Interviewer: How does a binder grip a surface where acidic side chains, which are costly to pull out of water, lie beside exposed backbone and a hydrophobic patch? That is the problem this site poses on a protein adenylyltransferase from Thermoactinomycetaceae. The binder is a nanobody, numbered sequentially along its chain.

The target is: MTSKRLVQLMESPILGHFDLLHLQRIHWYLFQDVYEWAGQLRTETISKPPTVFCLPYFLRPQAERIFAELRSERYLTGLDAESFSDRAAYYLAEINMLHPFREGNGRAQREFIRCLGLNTGYEIDWYALDADAMLEAMIESAHRSRAKLVRMIQISLANEKPNAELIRFYRRN

The starting nanobody is: QVQLVESGGGLVQVGGSLRLSCVVSGSEFRLLKMGWYRQAPGKRREMVADITSRGRTNYAGSVKGRFTISRDNAKKTSYLQMNNVKPEDTGVYYCRLGRSTGYWGQGTQVTVSS

Here is the predicted structure of the unmutated complex.
């Protein structure tokens, strides 16, 4: 069911304000047939050693910080491909450390960043990337450097310059 | 600049075996998904198999159990072992690095004869 819903989102992405609610709506859509708690913030402490994710008490304050920063950067509009990739990697890594759901964070956060890209005129093709290399890049972004994650996003871009047709596609709804 | 060169195609009898190779140059081979596709005359190009840098595989239902994809990261090469071939396996086989934003080889013909 999740794979089918991902295909549906490629054709009709979820619109929103690029905030926590938008991320929650994406997670709900993807997992509504899998988890009764789809779209809901976790109340449990979670980790994937050696990474310890945001404590539940701090989820909302940290989300507010991350998304306020994204808003202050005009949702990454007006950036060239190199700068977009660098900043998109930053927000993907920050949202990954937030890890707001019990399960399914990876797919929800990648779809959120894909939507952000479409709104800026960049098409990210997550399925072009080697899954093992992507996992490694995400782990490195938590502990060492975002450099590999930036590179993974750069090579995933279908276009070198903002494409107004992608922006119209995303906003048409 | 990325180049993909397929080799190993040819004529094979029904029930026989054939091994295709794809050598990749000038790319970040380990960062992009590696796969094989095929196109029969008059049909759409279809996925056959793909493989991750750690060797996790995925197969089309029509070839599962008969074909095996592998990769050698040091040689930047992917292999498709085709066993127990059937007439419907006839077509041009392409290797692919990436997906919609990736690279294609020029293809190698496989013809299965009775």
């Amino acid at each position: 069911m999740t794979s089918k819903r991902l295909v549906q989102l490629m054709e009709s992405p979820i619109l929103g304000h690029f905030d926590l609610l938008h991320l929650q709506r994406i997670h709900w859509y993807l997992f509504q047939d899998v988890y009764e708690w789809a779209g809901q913030l976790r109340t449990e402490t979670i980790s994937k050693p050696p990474t310890v994710f945001c404590l539940p008490y701090f989820l909302r304050p940290q989300a507010e910080r991350i998304f306020a920063e994204l808003r202050s950067e005009r949702y990454l509009t007006g950036l060239d491909a190199e700068s977009f990739s660098d900043r998109a990697a930053y927000y993907l890594a920050e949202i990954n450390m937030l890890h707001p759901f019990r399960e399914g964070n990876g797919r929800a956060q990648r779809e959120f960043i894909r939507c952000l890209g479409l709104n800026t005129g960049y098409e990210i093709d997550w399925y072009a990337l080697d899954a093992d290399a992507m996992l490694e890049a995400m782990i490195e972004s938590a502990h060492r450097s975002r450099a590999k994650l930036v590179r993974m996003i750069q090579i995933s871009l279908a276009n070198e310059k903002p494409n107004a047709e992608l922006i119209r596609f995303y906003r048409r709804n | 600049q990325v180049q993909l060169v397929e080799s190993g195609g040819g004529l094979v009898q029904v029930g026989g075996s054939l091994r295709l190779s794809c050598v990749v140059s000038g790319s970040e081979f380990r960062l992009l998904k590696m796969g094989w596709y095929r196109q029969a005359p008059g049909k759409r190009r279809e996925m056959v198999a793909d493989i991750t840098s750690r060797g996790r595989t995925n197969y089309a239902g029509s070839v599962k159990g008969r074909f095996t994809i592998s990769r050698d990261n040091a040689k930047k090469t992917s292999y498709l072992q085709m066993n127990n071939v059937k007439p419907e396996d006839t077509g041009v086989y392409y290797c692919r690095l990436g997906r919609s934003t990736g690279y294609w080889g020029q293809g190698t013909q496989v013809t299965v004869s009775s």

Designer: Every structure and outcome here is computed, not measured, so each effect on binding is a prediction. We compare each candidate with the current lead, initially the starting nanobody.

Interviewer: Take R99M. In the binder's CDR3, R99 forms a salt bridge with target D125 and rests against Y127 and A128. Which direction does affinity move?

Designer: Downward, in the prediction. Methionine still lies against Y127 and A128, and binder T101 picks up target L157, but the salt bridge is gone. The missing charge is the likely cost.

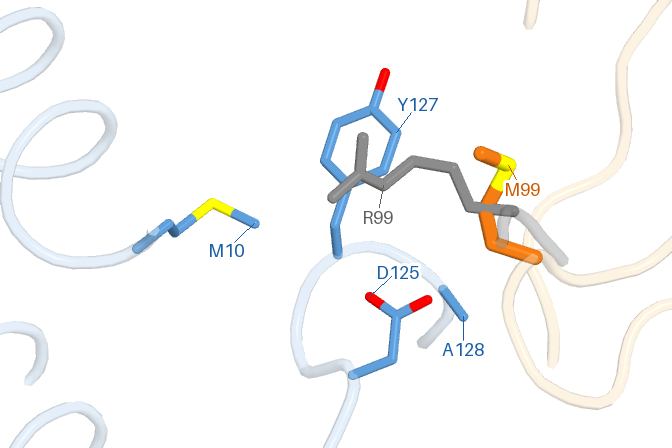
R99M near target D125, Y127 and A128, with the old side chain gray, the new one orange and target residues blue. In every panel, a dashed line is a polar contact in that particular model; only those that persist from model to model count as bonds in the text.

Interviewer: In CDR2, binder R54 meets target D132 through a salt bridge, packing and a backbone hydrogen bond. What happens with R54G?

Designer: Predicted affinity holds about steady, and the lead stays. Glycine keeps only the backbone bond, which suggests this arginine side chain adds little overall.

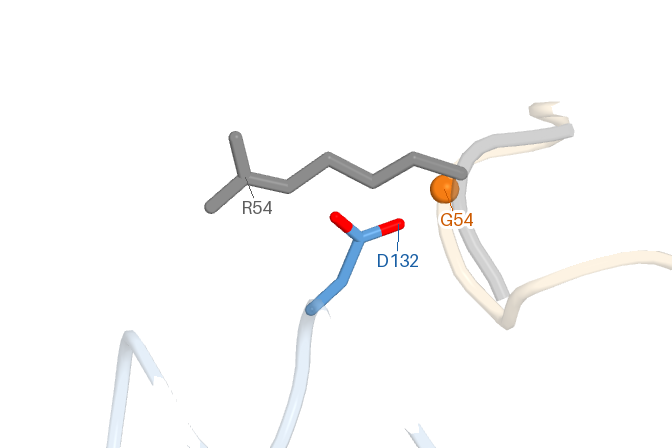
R54G beside target D132.

Interviewer: R99I replaces the binder arginine that reaches target D125, Y127 and A128. Characterise the outcome.

Designer: Severely impaired binding is predicted, with no reliable placement on the target. Isoleucine lacks the charge, as methionine does, but it also branches near the backbone and may fit poorly where a flexible chain lies.

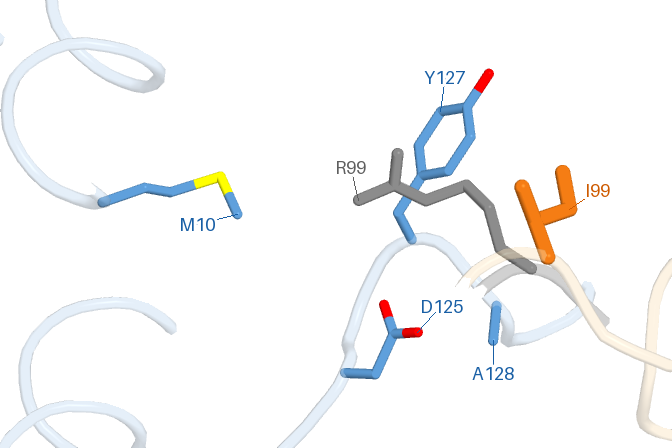
R99I with target D125, Y127 and A128.

Interviewer: The binder's R56, in CDR2, also forms a salt bridge with target D132. Does R56K bind better?

Designer: No, it is predicted to bind worse. Lysine makes no lasting target contact, although binder T101 gains a hydrogen bond to the backbone of target I155. Arginine's reach and broad guanidinium group probably matter beyond its charge.

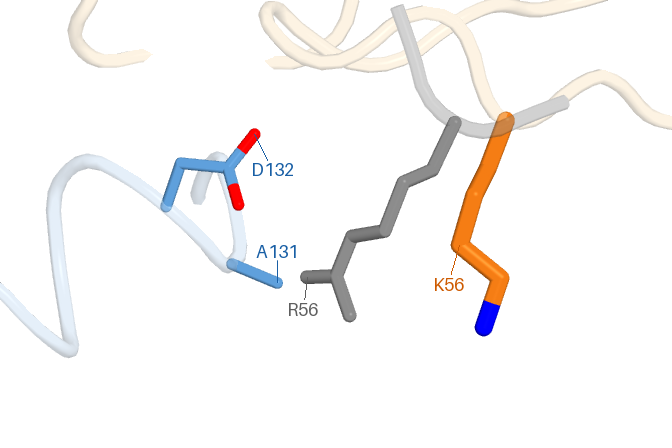
R56K near target A131 and D132.

Interviewer: Does R56T, at that same salt bridge to target D132, undermine what the current lead does well?

Designer: Yes, modelled binding weakens. Threonine finds no stable partner, and binder R99 loses its contact with target Y127. A short, neutral side chain presumably cannot bridge to the aspartate.

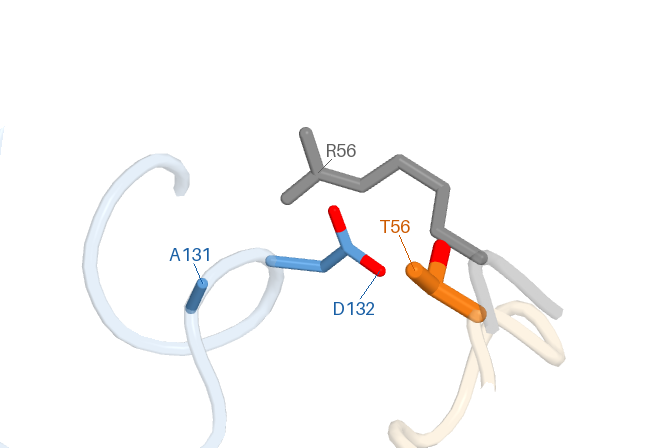
R56T near target A131 and D132.

Interviewer: Binder S53, in CDR2, hydrogen bonds to target D130 through both backbone and side chain. Which way does S53A move affinity?

Designer: Sharply downward, by prediction, and the binder's position becomes uncertain. Alanine removes only the hydroxyl, so that group's bond to D130 looks like an anchor.

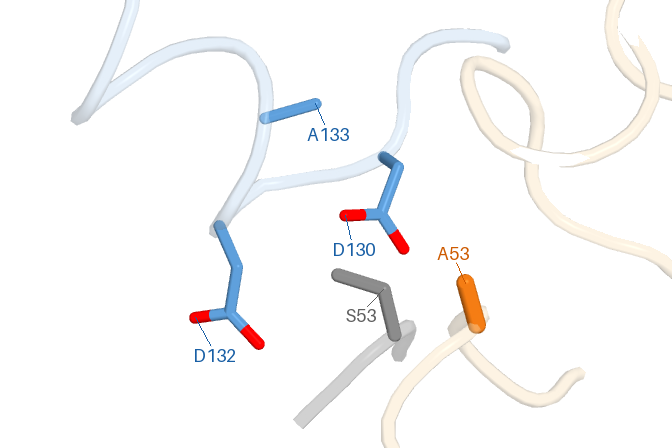
S53A with target D130, D132 and A133.

Interviewer: Now K33L+R54Q+G98S. In the binder's CDR1, K33 hydrogen bonds to the backbone of target Y127 and pairs backbone to backbone with A128. R54 engages D132, and G98 in CDR3 grazes A128. What happens?

Designer: Predicted affinity falls steeply, and no dependable complex emerges. Leucine cannot donate lysine's side-chain hydrogen bond, and serine may crowd the space glycine leaves, but no single substitution can be blamed.

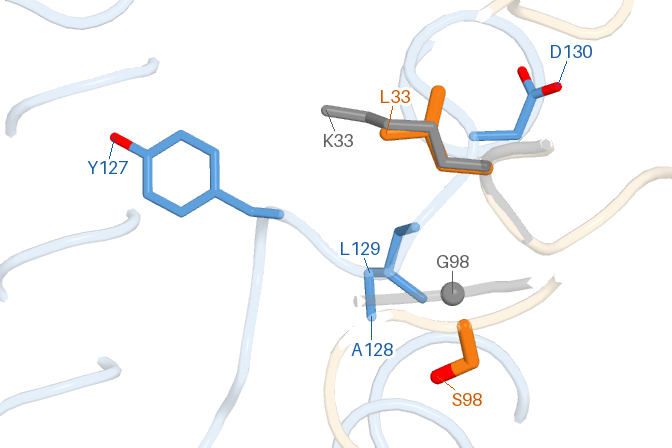
K33L+G98S with target Y127, A128, L129 and D130.

Interviewer: Binder L31, in CDR1, sits against target M152 and I155 while its backbone bonds to that of D130. Characterise L31E.

Designer: Expected binding is greatly impaired, with no trustworthy docked arrangement. The substitution probably forces a carboxylate onto a hydrophobic patch, close to the already negative D130.

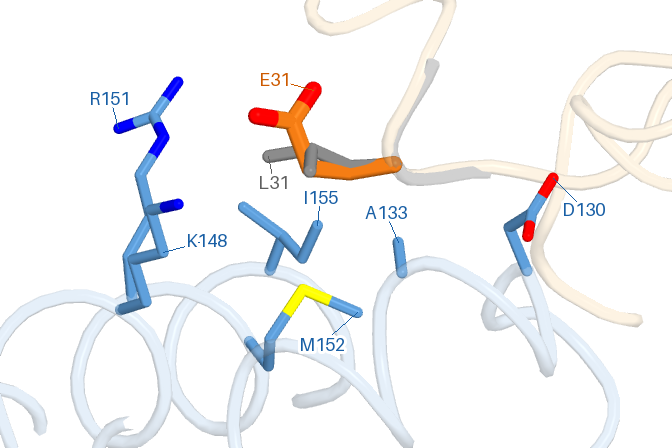
L31E with target D130, M152 and I155.

Interviewer: Consider T52H+S100N+T101Y. Binder T52, in CDR2, touches and hydrogen bonds to target D132. In CDR3, S100 hydrogen bonds to D125, and T101 lies against D125 and A158. Is binding better?

Designer: No, it is predicted to be much worse, and the binding geometry is unresolved. Each small residue gives way to a larger one, so crowding is plausible, but their effects cannot be separated.

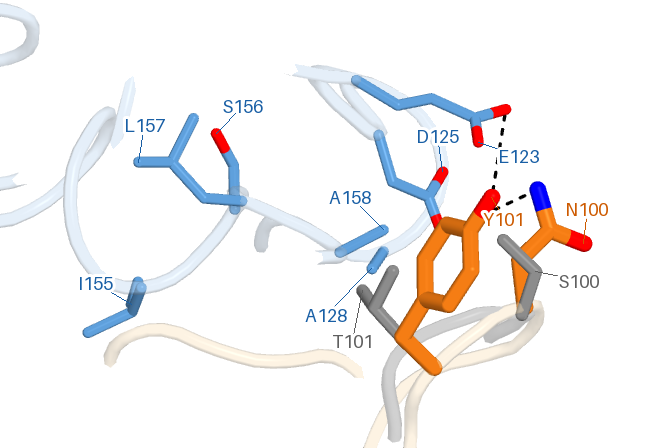
S100N+T101Y with target E123, D125 and A158.

Interviewer: What about E28D+R30G+R54G? In the binder's CDR1, E28 forms a salt bridge with target R151, and R30 only brushes D130 and A133. R54 engages D132. Does this undermine the current lead?

Designer: No, it builds on it, with better predicted binding, and becomes the current lead. D28 keeps the salt bridge, G30 remains marginal, and G54 retains its backbone bond. R54G alone changes little, which points toward the CDR1 substitutions or the combination, but the contacts do not explain the gain.

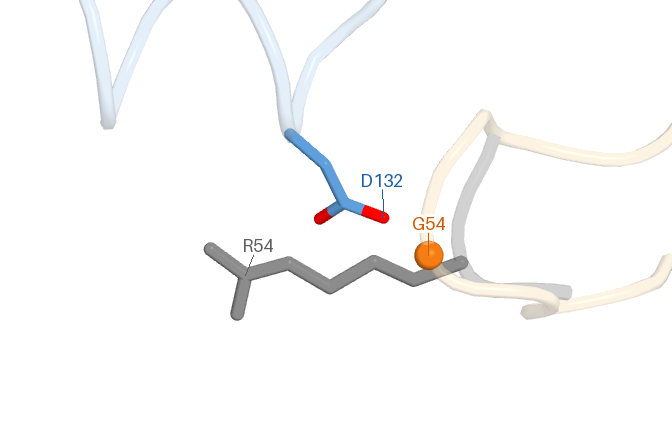
R54G, one of this candidate's substitutions, beside target D132.

Interviewer: On that lead, L31A replaces the binder leucine resting on target M152 and I155. Where does affinity go?

Designer: Downward, as modelled. Alanine preserves the backbone bond to D130 and still touches M152, but loses I155. It seems too small to cover the patch.

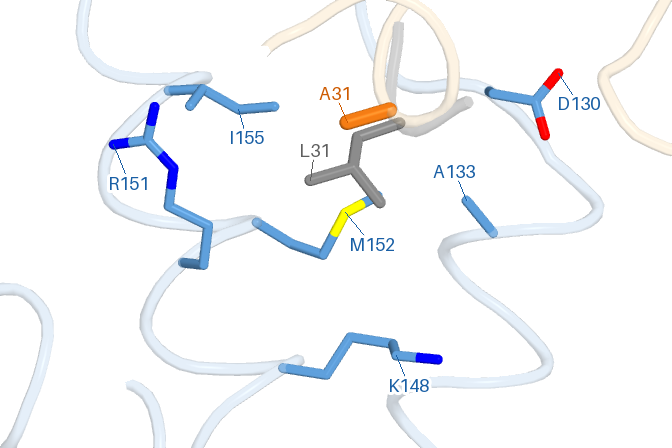
L31A with target D130, M152 and I155.

Interviewer: Binder G54 now offers just a backbone hydrogen bond to target D132. What happens with G54E?

Designer: Computed affinity falls a long way. Glutamate presses against D132, and the backbone bond disappears. Since arginine and glycine both serve here, repulsion between the carboxylates is a likelier cause than size.

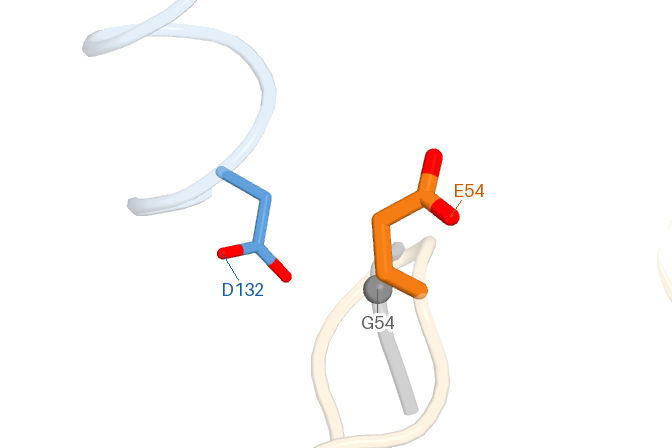
G54E beside target D132.

Interviewer: Binder S27, in CDR1, makes only glancing contact with target R151. Characterise S27T.

Designer: Improved binding is predicted, so this becomes the current lead. T27 itself has no persistent target contact. However, binder K33 now packs against target A128 and L129, and the backbone of binder T101 bonds to D125. The effect looks indirect, perhaps through the added methyl group shaping the loop.

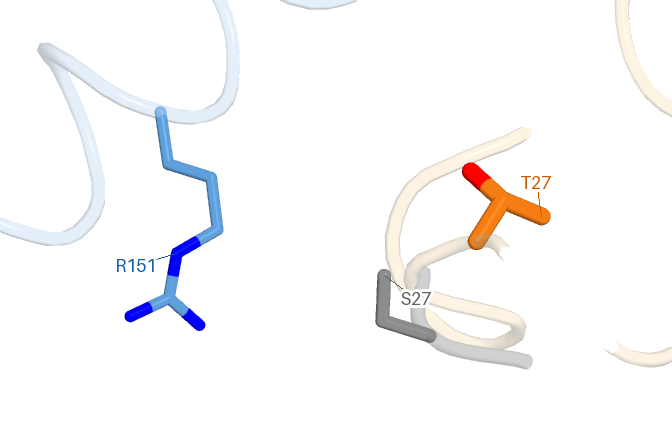
S27T near target R151.

Interviewer: G54R restores arginine where the binder's glycine makes a backbone bond to target D132. Does it bind better?

Designer: No, predicted binding stays about the same, and the lead keeps glycine. Arginine touches D132 and forms a salt bridge with target E136, but lacks the backbone bond. The gain and loss may cancel.

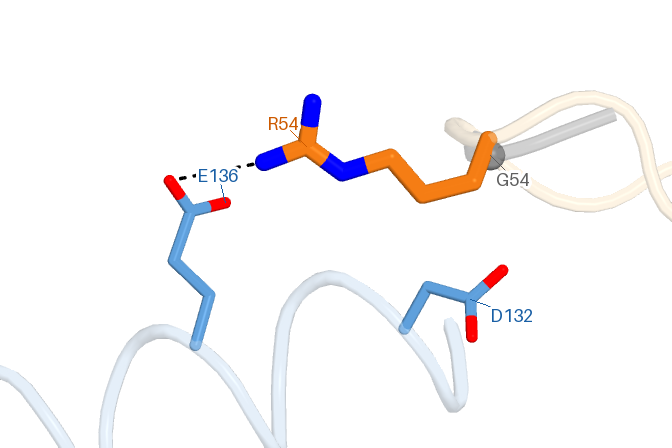
G54R with target D132 and E136.

Interviewer: In the current lead, binder L31 contacts target R151, M152 and I155 and keeps its backbone bond to D130. Does L31F undermine that design?

Designer: Yes, expected binding drops. Phenylalanine retains those contacts and adds target K148, yet binder T101 loses its packing and backbone bond with D125. The larger ring may shift the binder enough to loosen CDR3.

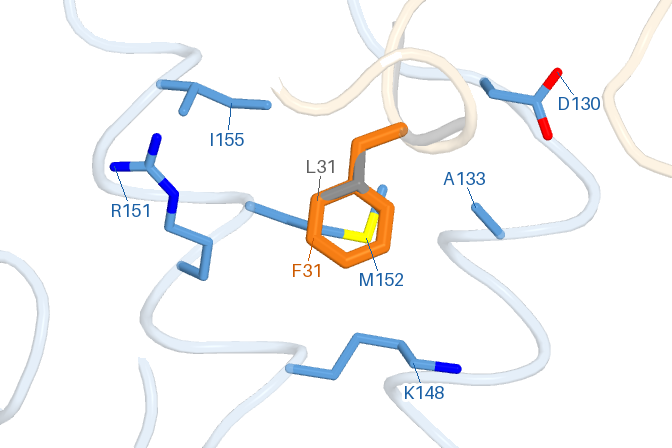
L31F with target K148, R151, M152 and I155.

Interviewer: Binder S100, in CDR3, hydrogen bonds to target D125 through its hydroxyl and its backbone. Which direction does affinity move with S100R?

Designer: Upward, in the prediction, and this candidate takes the lead. Arginine gives up the hydroxyl's bond, keeps the backbone bond and forms a salt bridge with target E123. Its length probably brings into play an acidic loop residue that serine cannot reach.

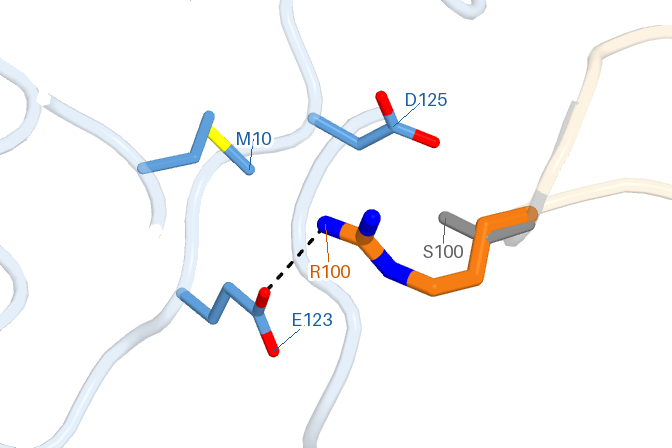
S100R with target E123 and D125.

Interviewer: Which design is best overall?

Designer: The one carrying S27T+E28D+R30G+R54G+S100R. It is predicted to bind far better than the starting nanobody, and its interface is modelled with confidence.

Its sequence is: QVQLVESGGGLVQVGGSLRLSCVVSGTDFGLLKMGWYRQAPGKRREMVADITSGGRTNYAGSVKGRFTISRDNAKKTSYLQMNNVKPEDTGVYYCRLGRRTGYWGQGTQVTVSS

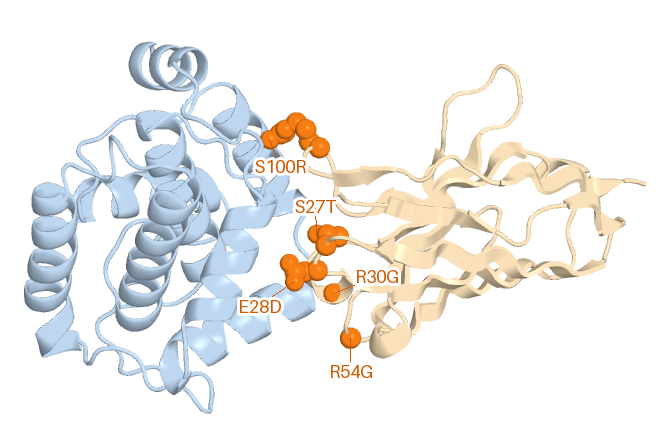
The whole final complex, with the target pale blue, the binder pale orange and side chains that differ from the start as orange spheres.

Interviewer: So what does this target want from a binder?

Designer: The predictions favor hydrogen bond donors and well-placed arginines along its acidic residues. In the binder, that means serine at 53 for target D130, arginine at 56 for D132 and arginine at 100 for E123. Arginine is also preferred at 99, although in the final model it packs against Y127 and A128 without its original salt bridge to D125.

The target's M152 and I155 favor a medium hydrophobic side chain at binder position 31, where leucine beats both alanine and phenylalanine. Threonine is favored at 27, apparently indirectly. Binder D28 pairs with target R151, L32 rests on A128 and I155, K33 holds the backbone at Y127 and A128, and T52 and T101 bond to D132 and D125, though none of their contributions is isolated.

Binder position 54 accepts glycine or arginine. The predictions argue against glutamate there or at 31, against removing the hydroxyl at 53, and against shortening 56 or making 99 hydrophobic, especially with a branched side chain.